Researcher: How does a binder grip a site made of glycine-containing loops and neighbouring helices, where exposed backbone mingles with polar, charged and hydrophobic side chains? The target is Acinetobacter 5-carboxymethyl-2-hydroxymuconate isomerase, and the design is a 63-residue minibinder.

Target: MPHIHLEYSDQLQALEMKPLLSRINRTLVENGLFGNASDIKSRAICQQDYVIGLDESAQAYVHAKISILKGRSTALKQEISRTVLEVLQDYLPPQNELTLQLCVEILEMDPDIYSKAIIHP

Starting binder: GPDFEFENEAEEDFFHGMMQAAKLGPKRKARAERIILAILADTKDPRARAMLERLLERVRAVR

Folding the sequences together gives this model.
Amino acid sequence: MPHIHLEYSDQLQALEMKPLLSRINRTLVENGLFGNASDIKSRAICQQDYVIGLDESAQAYVHAKISILKGRSTALKQEISRTVLEVLQDYLPPQNELTLQLCVEILEMDPDIYSKAIIHP
Amino acid sequence: GPDFEFENEAEEDFFHGMMQAAKLGPKRKARAERIILAILADTKDPRARAMLERLLERVRAVR
């Protein structure tokens, strides 16, 4: 852990998501929010079937879900979510005729039921 | 050897992450200090506070 899932609406599919994911991971490590860069696994999926509100205006969204083990304070979790939101804002400048909503959510995993193994070459 | 015992993996990860960030330069060091202080303000458990105060002291000592 951590696991980062970006879901985004398809108006944004021309944007390069791998550089965004890399920037998220790098910023989290450089700000000291996680101690081991190799533990951060980030991925993105383009959503084609979505509705925002009442579907009355041109809107797009990015939703980042950040799954971390329990044991971090509320203030640390807030700093993680704020950091990722800032990276999203910096990477995704205003889009012509499109309202863009950026959302970051912290999800907590119970360490007693999270399993991980590393297979070395 | 460890300077003190960590209560859990999240605490150890945080301590090491803050120390690594502080060594990257003065802007990263200042950010690490702000984060630690914000967490201290939200922390009441005496053991957790002691760990955070020790971490803050070490981050501040990074040159």

Modeller: It has to fit the surface and compensate for any water it strips from polar groups. Every structure and binding effect here is computed rather than measured.

Researcher: Each round builds on the best design so far, the parent sequence. Does G17E show enhanced predicted affinity over the start?

Modeller: No, greatly diminished. Binder G17, in helix 1, just grazes target G32, F34 and G35, and with glutamate there the binder cannot be placed reliably. Probably the loop lies too close to admit a long, charged side chain. Glycine stays.

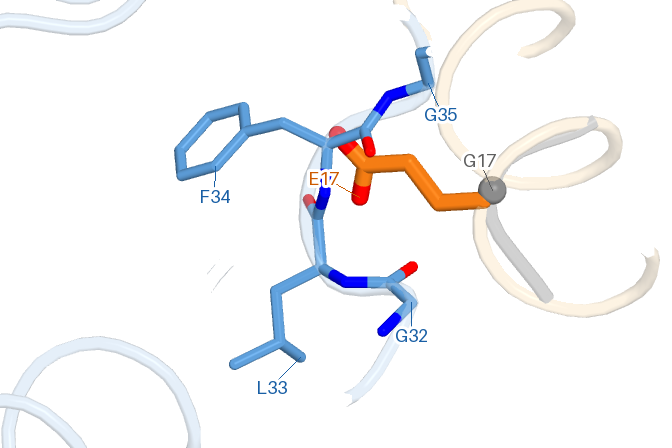
G17E is laid onto the earlier design's pose, with the old residue gray, the new side chain orange and target G32, L33, F34 and G35 blue. Dashes in these pictures mark polar contacts in a single prediction; the description keeps to bonds found in a majority of the models.

Researcher: What's the verdict on L24R together with I39T?

Modeller: Favourable: predicted binding improves. In helix 1, binder R24 rests against target E30, as leucine does. In helix 2, I39 lies against target A75 and L76, whereas T39 touches and hydrogen-bonds to target S73. Elsewhere, binder R28 gains a hydrogen bond to target E30's backbone, binder R31 a salt bridge with target E79, and binder I35 contact with target L76. The hydroxyl or the added positive charge may help, but this round cannot separate them. Both changes carry forward.

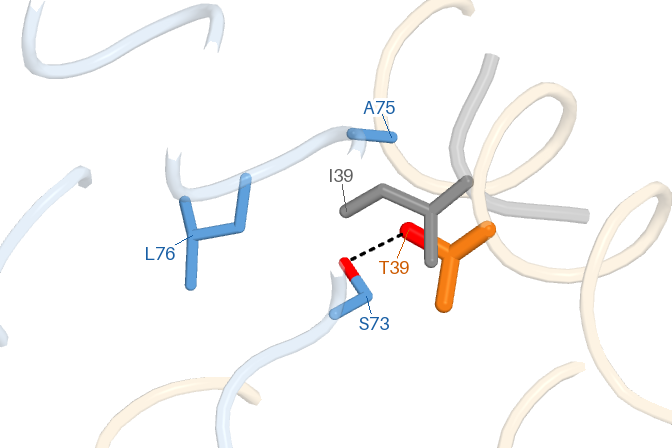
I39T is shown with target S73, A75 and L76.

Researcher: Is predicted binding increased, decreased or unchanged by H16R?

Modeller: Increased. Both side chains, in helix 1, lie against target G35, and binder Q20 now hydrogen-bonds to that glycine's backbone. A longer, positively charged side chain may suit this spot, though the contacts leave the cause uncertain. R16 joins the parent sequence.

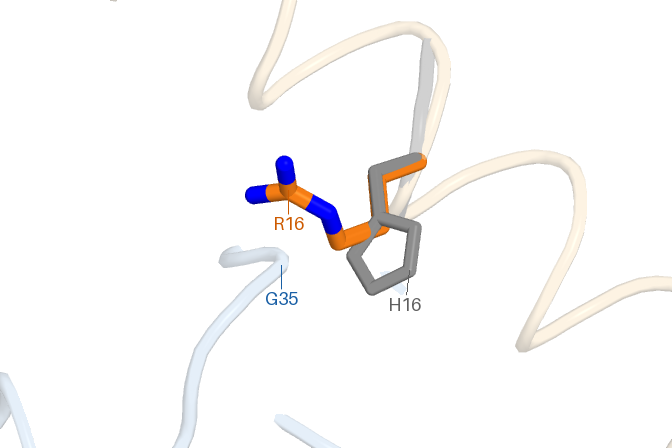
H16R is shown with target G35.

Researcher: Can the F14V variant out-bind the parent sequence in the predictions?

Modeller: No, it falls short. Binder F14, in helix 1, meets target L76. Valine keeps that contact and adds target R72, while binder E9 reaches target L69. The smaller side chain may bury less hydrophobic surface despite the added contacts. Phenylalanine stays.

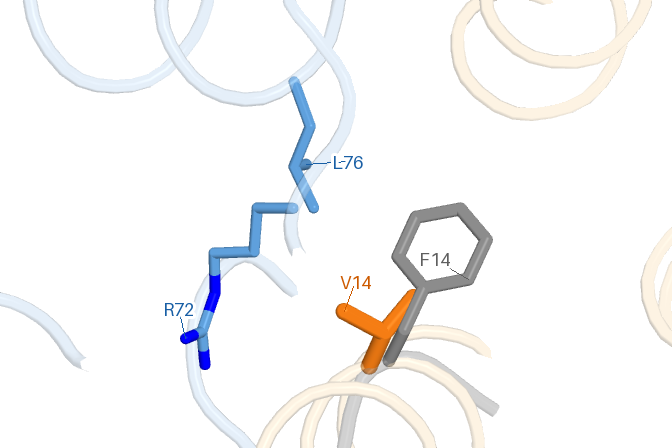
F14V is shown with target R72 and L76.

Researcher: What is the net effect of D42E?

Modeller: A net gain in predicted binding. Binder D42, in helix 2, has no lasting target contact. E42 nestles against target S73 and T74 and hydrogen-bonds to the backbone of T74 and A75. The extra methylene plausibly brings the carboxylate to the start of a target helix, where backbone NH groups lack partners. E42 is kept.

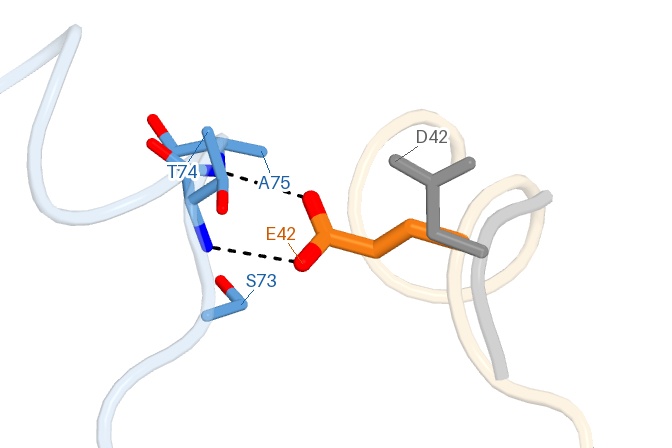
D42E is shown with target S73, T74 and A75.

Researcher: Could D13P give the binder a tighter modelled hold?

Modeller: No, a much looser one. Binder D13 contacts target F34, hydrogen-bonds to target G35's backbone and forms a salt bridge with target R72. Proline only brushes G35 and R72, and may also distort helix 1. A new hydrogen bond from binder R16 to that same backbone apparently cannot compensate. Aspartate stays.

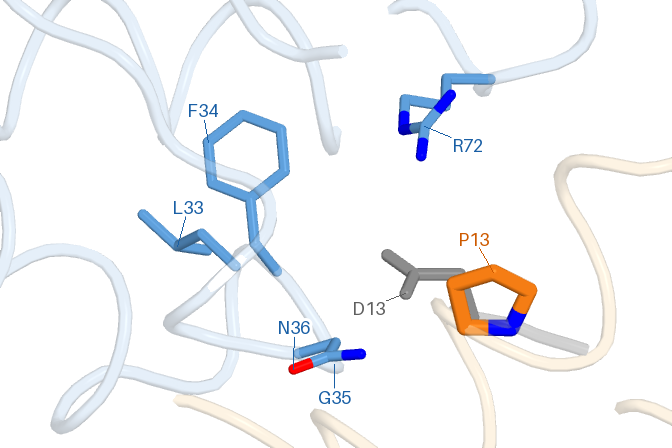
D13P is shown with target L33, F34, G35, N36 and R72.

Researcher: Does R16K show enhanced predicted affinity over the parent sequence?

Modeller: No, comparable. Lysine keeps arginine's contact with target G35 and adds a hydrogen bond to target N36, while binder Q20 loses its bond to G35. Either long, positive side chain seems to serve. The parent sequence keeps R16.

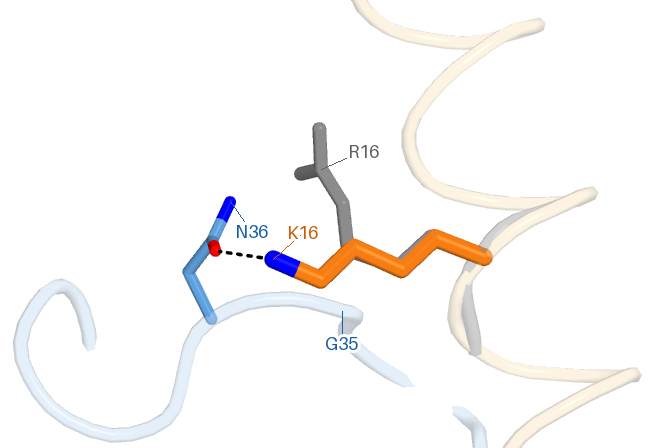
R16K is shown with target G35 and N36.

Researcher: What's the verdict on T39K?

Modeller: Unfavourable, with far weaker predicted binding. Binder T39 touches and hydrogen-bonds to target S73, while the lysine variant has no dependable bound arrangement. Since isoleucine is also accommodated here, length or charge may matter more than the missing hydroxyl. Threonine stays.

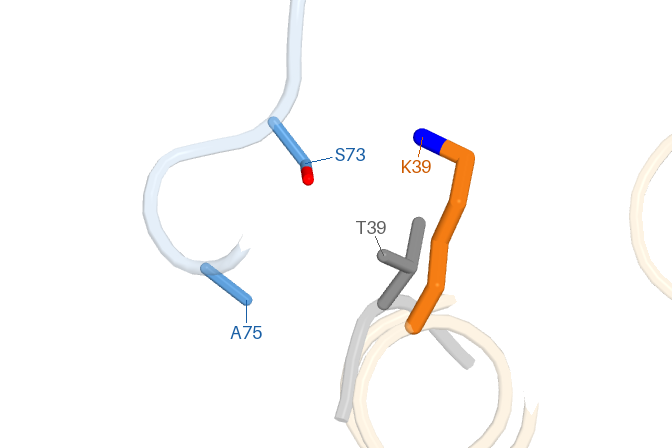
T39K is shown with target S73 and A75.

Researcher: How would you classify the effect of E42L?

Modeller: Predicted binding is sharply decreased. Leucine touches target A75 but cannot make glutamate's hydrogen bonds to the backbone of target T74 and A75. Binder R28 gains contact with target N31, yet packing seems a poor substitute for those bonds. Glutamate stays.

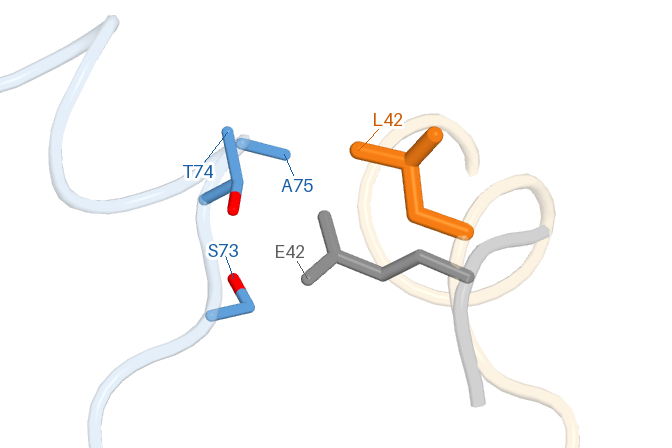
E42L is shown with target S73, T74 and A75.

Researcher: Is the E42Y variant expected to out-bind the parent sequence?

Modeller: No, it falls far short. Tyrosine loses glutamate's contacts with target S73, T74 and A75 and finds no stable replacement. Its hydroxyl can hydrogen-bond, but the bulky, neutral ring presumably cannot stand in for a flexible carboxylate. The change is dropped.

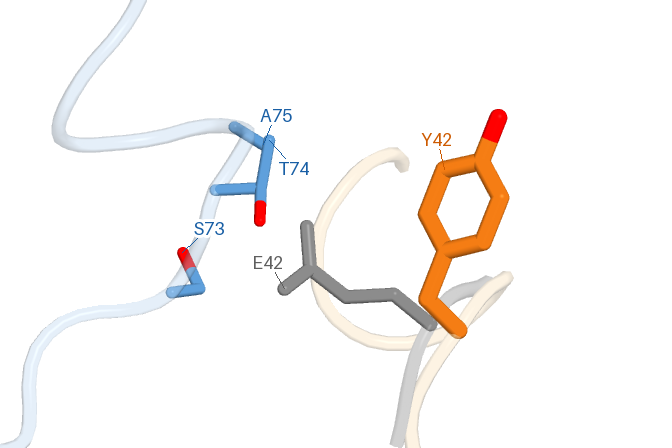
E42Y is shown with target S73, T74 and A75.

Researcher: What is the net effect of A21K?

Modeller: A large net loss in computed binding. Binder A21, in helix 1, sits against target N31, and with lysine no trustworthy complex emerges. A space that suits a methyl group is probably too tight for lysine. Alanine stays.

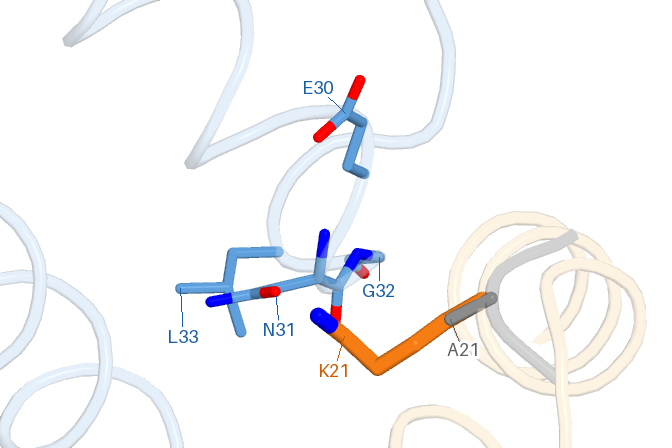
A21K is laid onto the earlier design's pose beside target E30, N31, G32 and L33.

Researcher: Could M18E tighten the predicted hold?

Modeller: No, it loosens it greatly. Binder M18, in helix 1, covers target G32, whereas the glutamate variant has no convincing placement. Burying an unpartnered charge where a hydrophobic side chain meets the loop is a likely cost. Methionine stays.

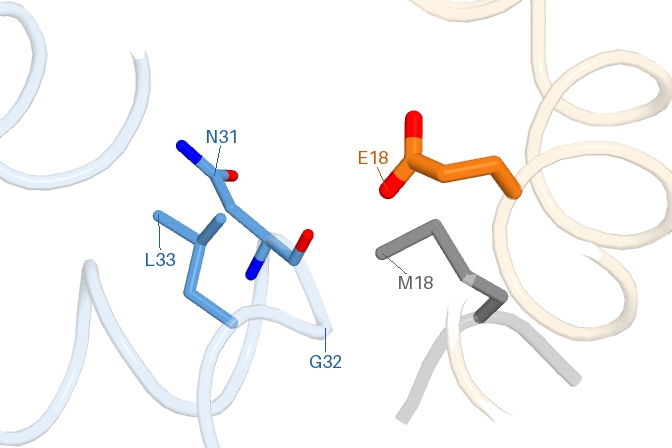
M18E is shown with target N31, G32 and L33.

Researcher: Does Q20M enhance modelled affinity?

Modeller: No, it is comparable. Binder Q20, in helix 1, hydrogen-bonds to the backbone of target G35, a residue methionine merely skims. That bond seems to add little, perhaps because water can replace it. The parent sequence keeps Q20.

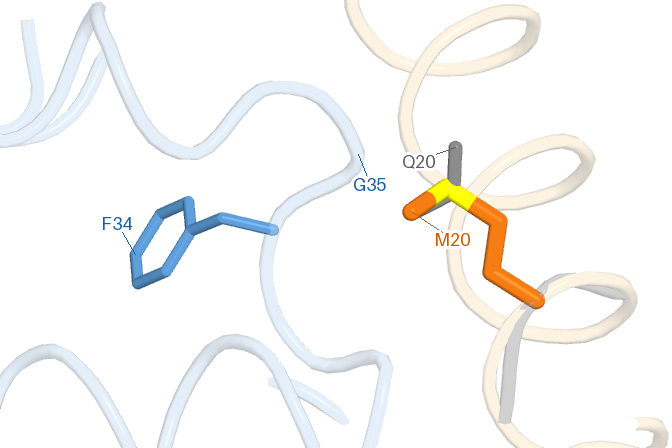
Q20M is shown with target F34 and G35.

Researcher: What's the verdict on R31S?

Modeller: Neutral. Predicted binding is about the same. Binder R31, in helix 2, contacts target N31 and forms a salt bridge with target E79, which serine scarcely reaches. The bridge may only just repay the cost of ordering and desolvating arginine. R31 remains.

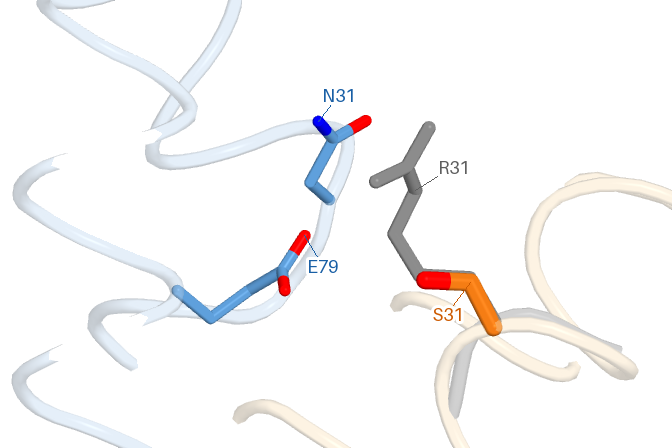
R31S is shown with target N31 and E79.

Researcher: Is predicted binding increased, decreased or unchanged by E42H?

Modeller: Greatly decreased. Histidine makes no persistent target contact, giving up glutamate's bonds to the backbone of target T74 and A75, probably for lack of a negative charge with suitable reach. Binder D13 also ends up near target D39, a possible repulsion. Glutamate stays.

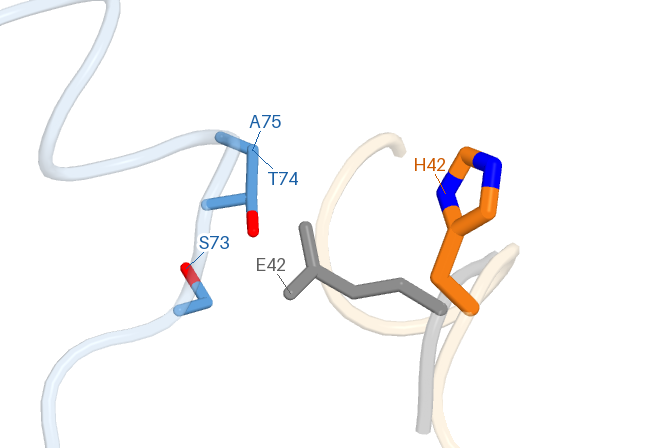
E42H is shown with target S73, T74 and A75.

Researcher: Can D13T out-bind the parent sequence in the predictions?

Modeller: No, it falls far short. Threonine retains contact with target F34 but loses aspartate's hydrogen bond to target G35 and salt bridge with target R72. Binder R16 and Q20 also lose their contacts with G35. Taken with proline, this suggests the carboxylate itself matters. Aspartate stays.

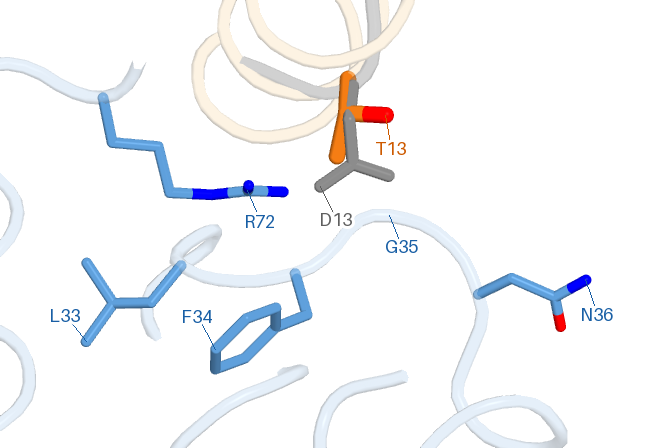
D13T is shown with target L33, F34, G35, N36 and R72.

Researcher: Which design is best overall?

Modeller: The one carrying L24R, I39T, H16R and D42E. Its predicted binding is far better than the start's, and its interface is modelled with confidence.

Final binder: GPDFEFENEAEEDFFRGMMQAAKRGPKRKARAERIILATLAETKDPRARAMLERLLERVRAVR

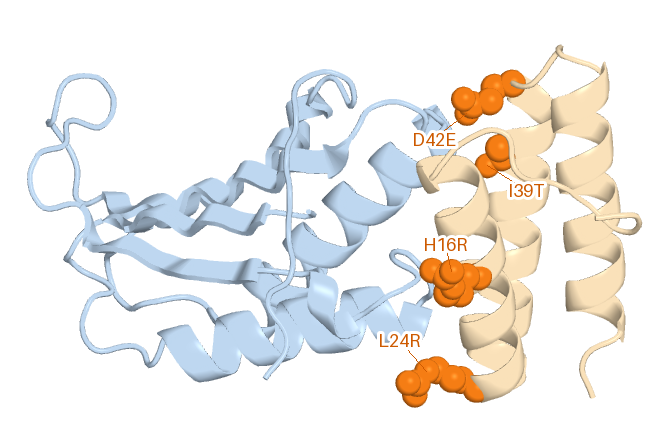
The final complex is shown with the target pale blue, the binder pale orange and side chains that differ from the start as orange spheres.

Researcher: What does this target want from a binder?

Modeller: The predictions favour carboxylates that reach exposed backbone: binder D13 at target G35, paired with target R72, and binder E42 at target T74 and A75. Around the target's N31 to G35 loop, they favour small binder residues at G17 and A21 and hydrophobic M18. Against target L76, binder F14 is preferred to valine.

Binder position 16 suits arginine or lysine. Binder T39, at target S73, and R24, at target E30, are favoured together, their separate contributions unknown. The polar contacts of binder Q20 and R31 each appear dispensable.

The predictions argue against long, charged side chains at binder positions 17, 18, 21 and 39, against shortening the glutamate at 42, and against giving up the carboxylate at either 13 or 42.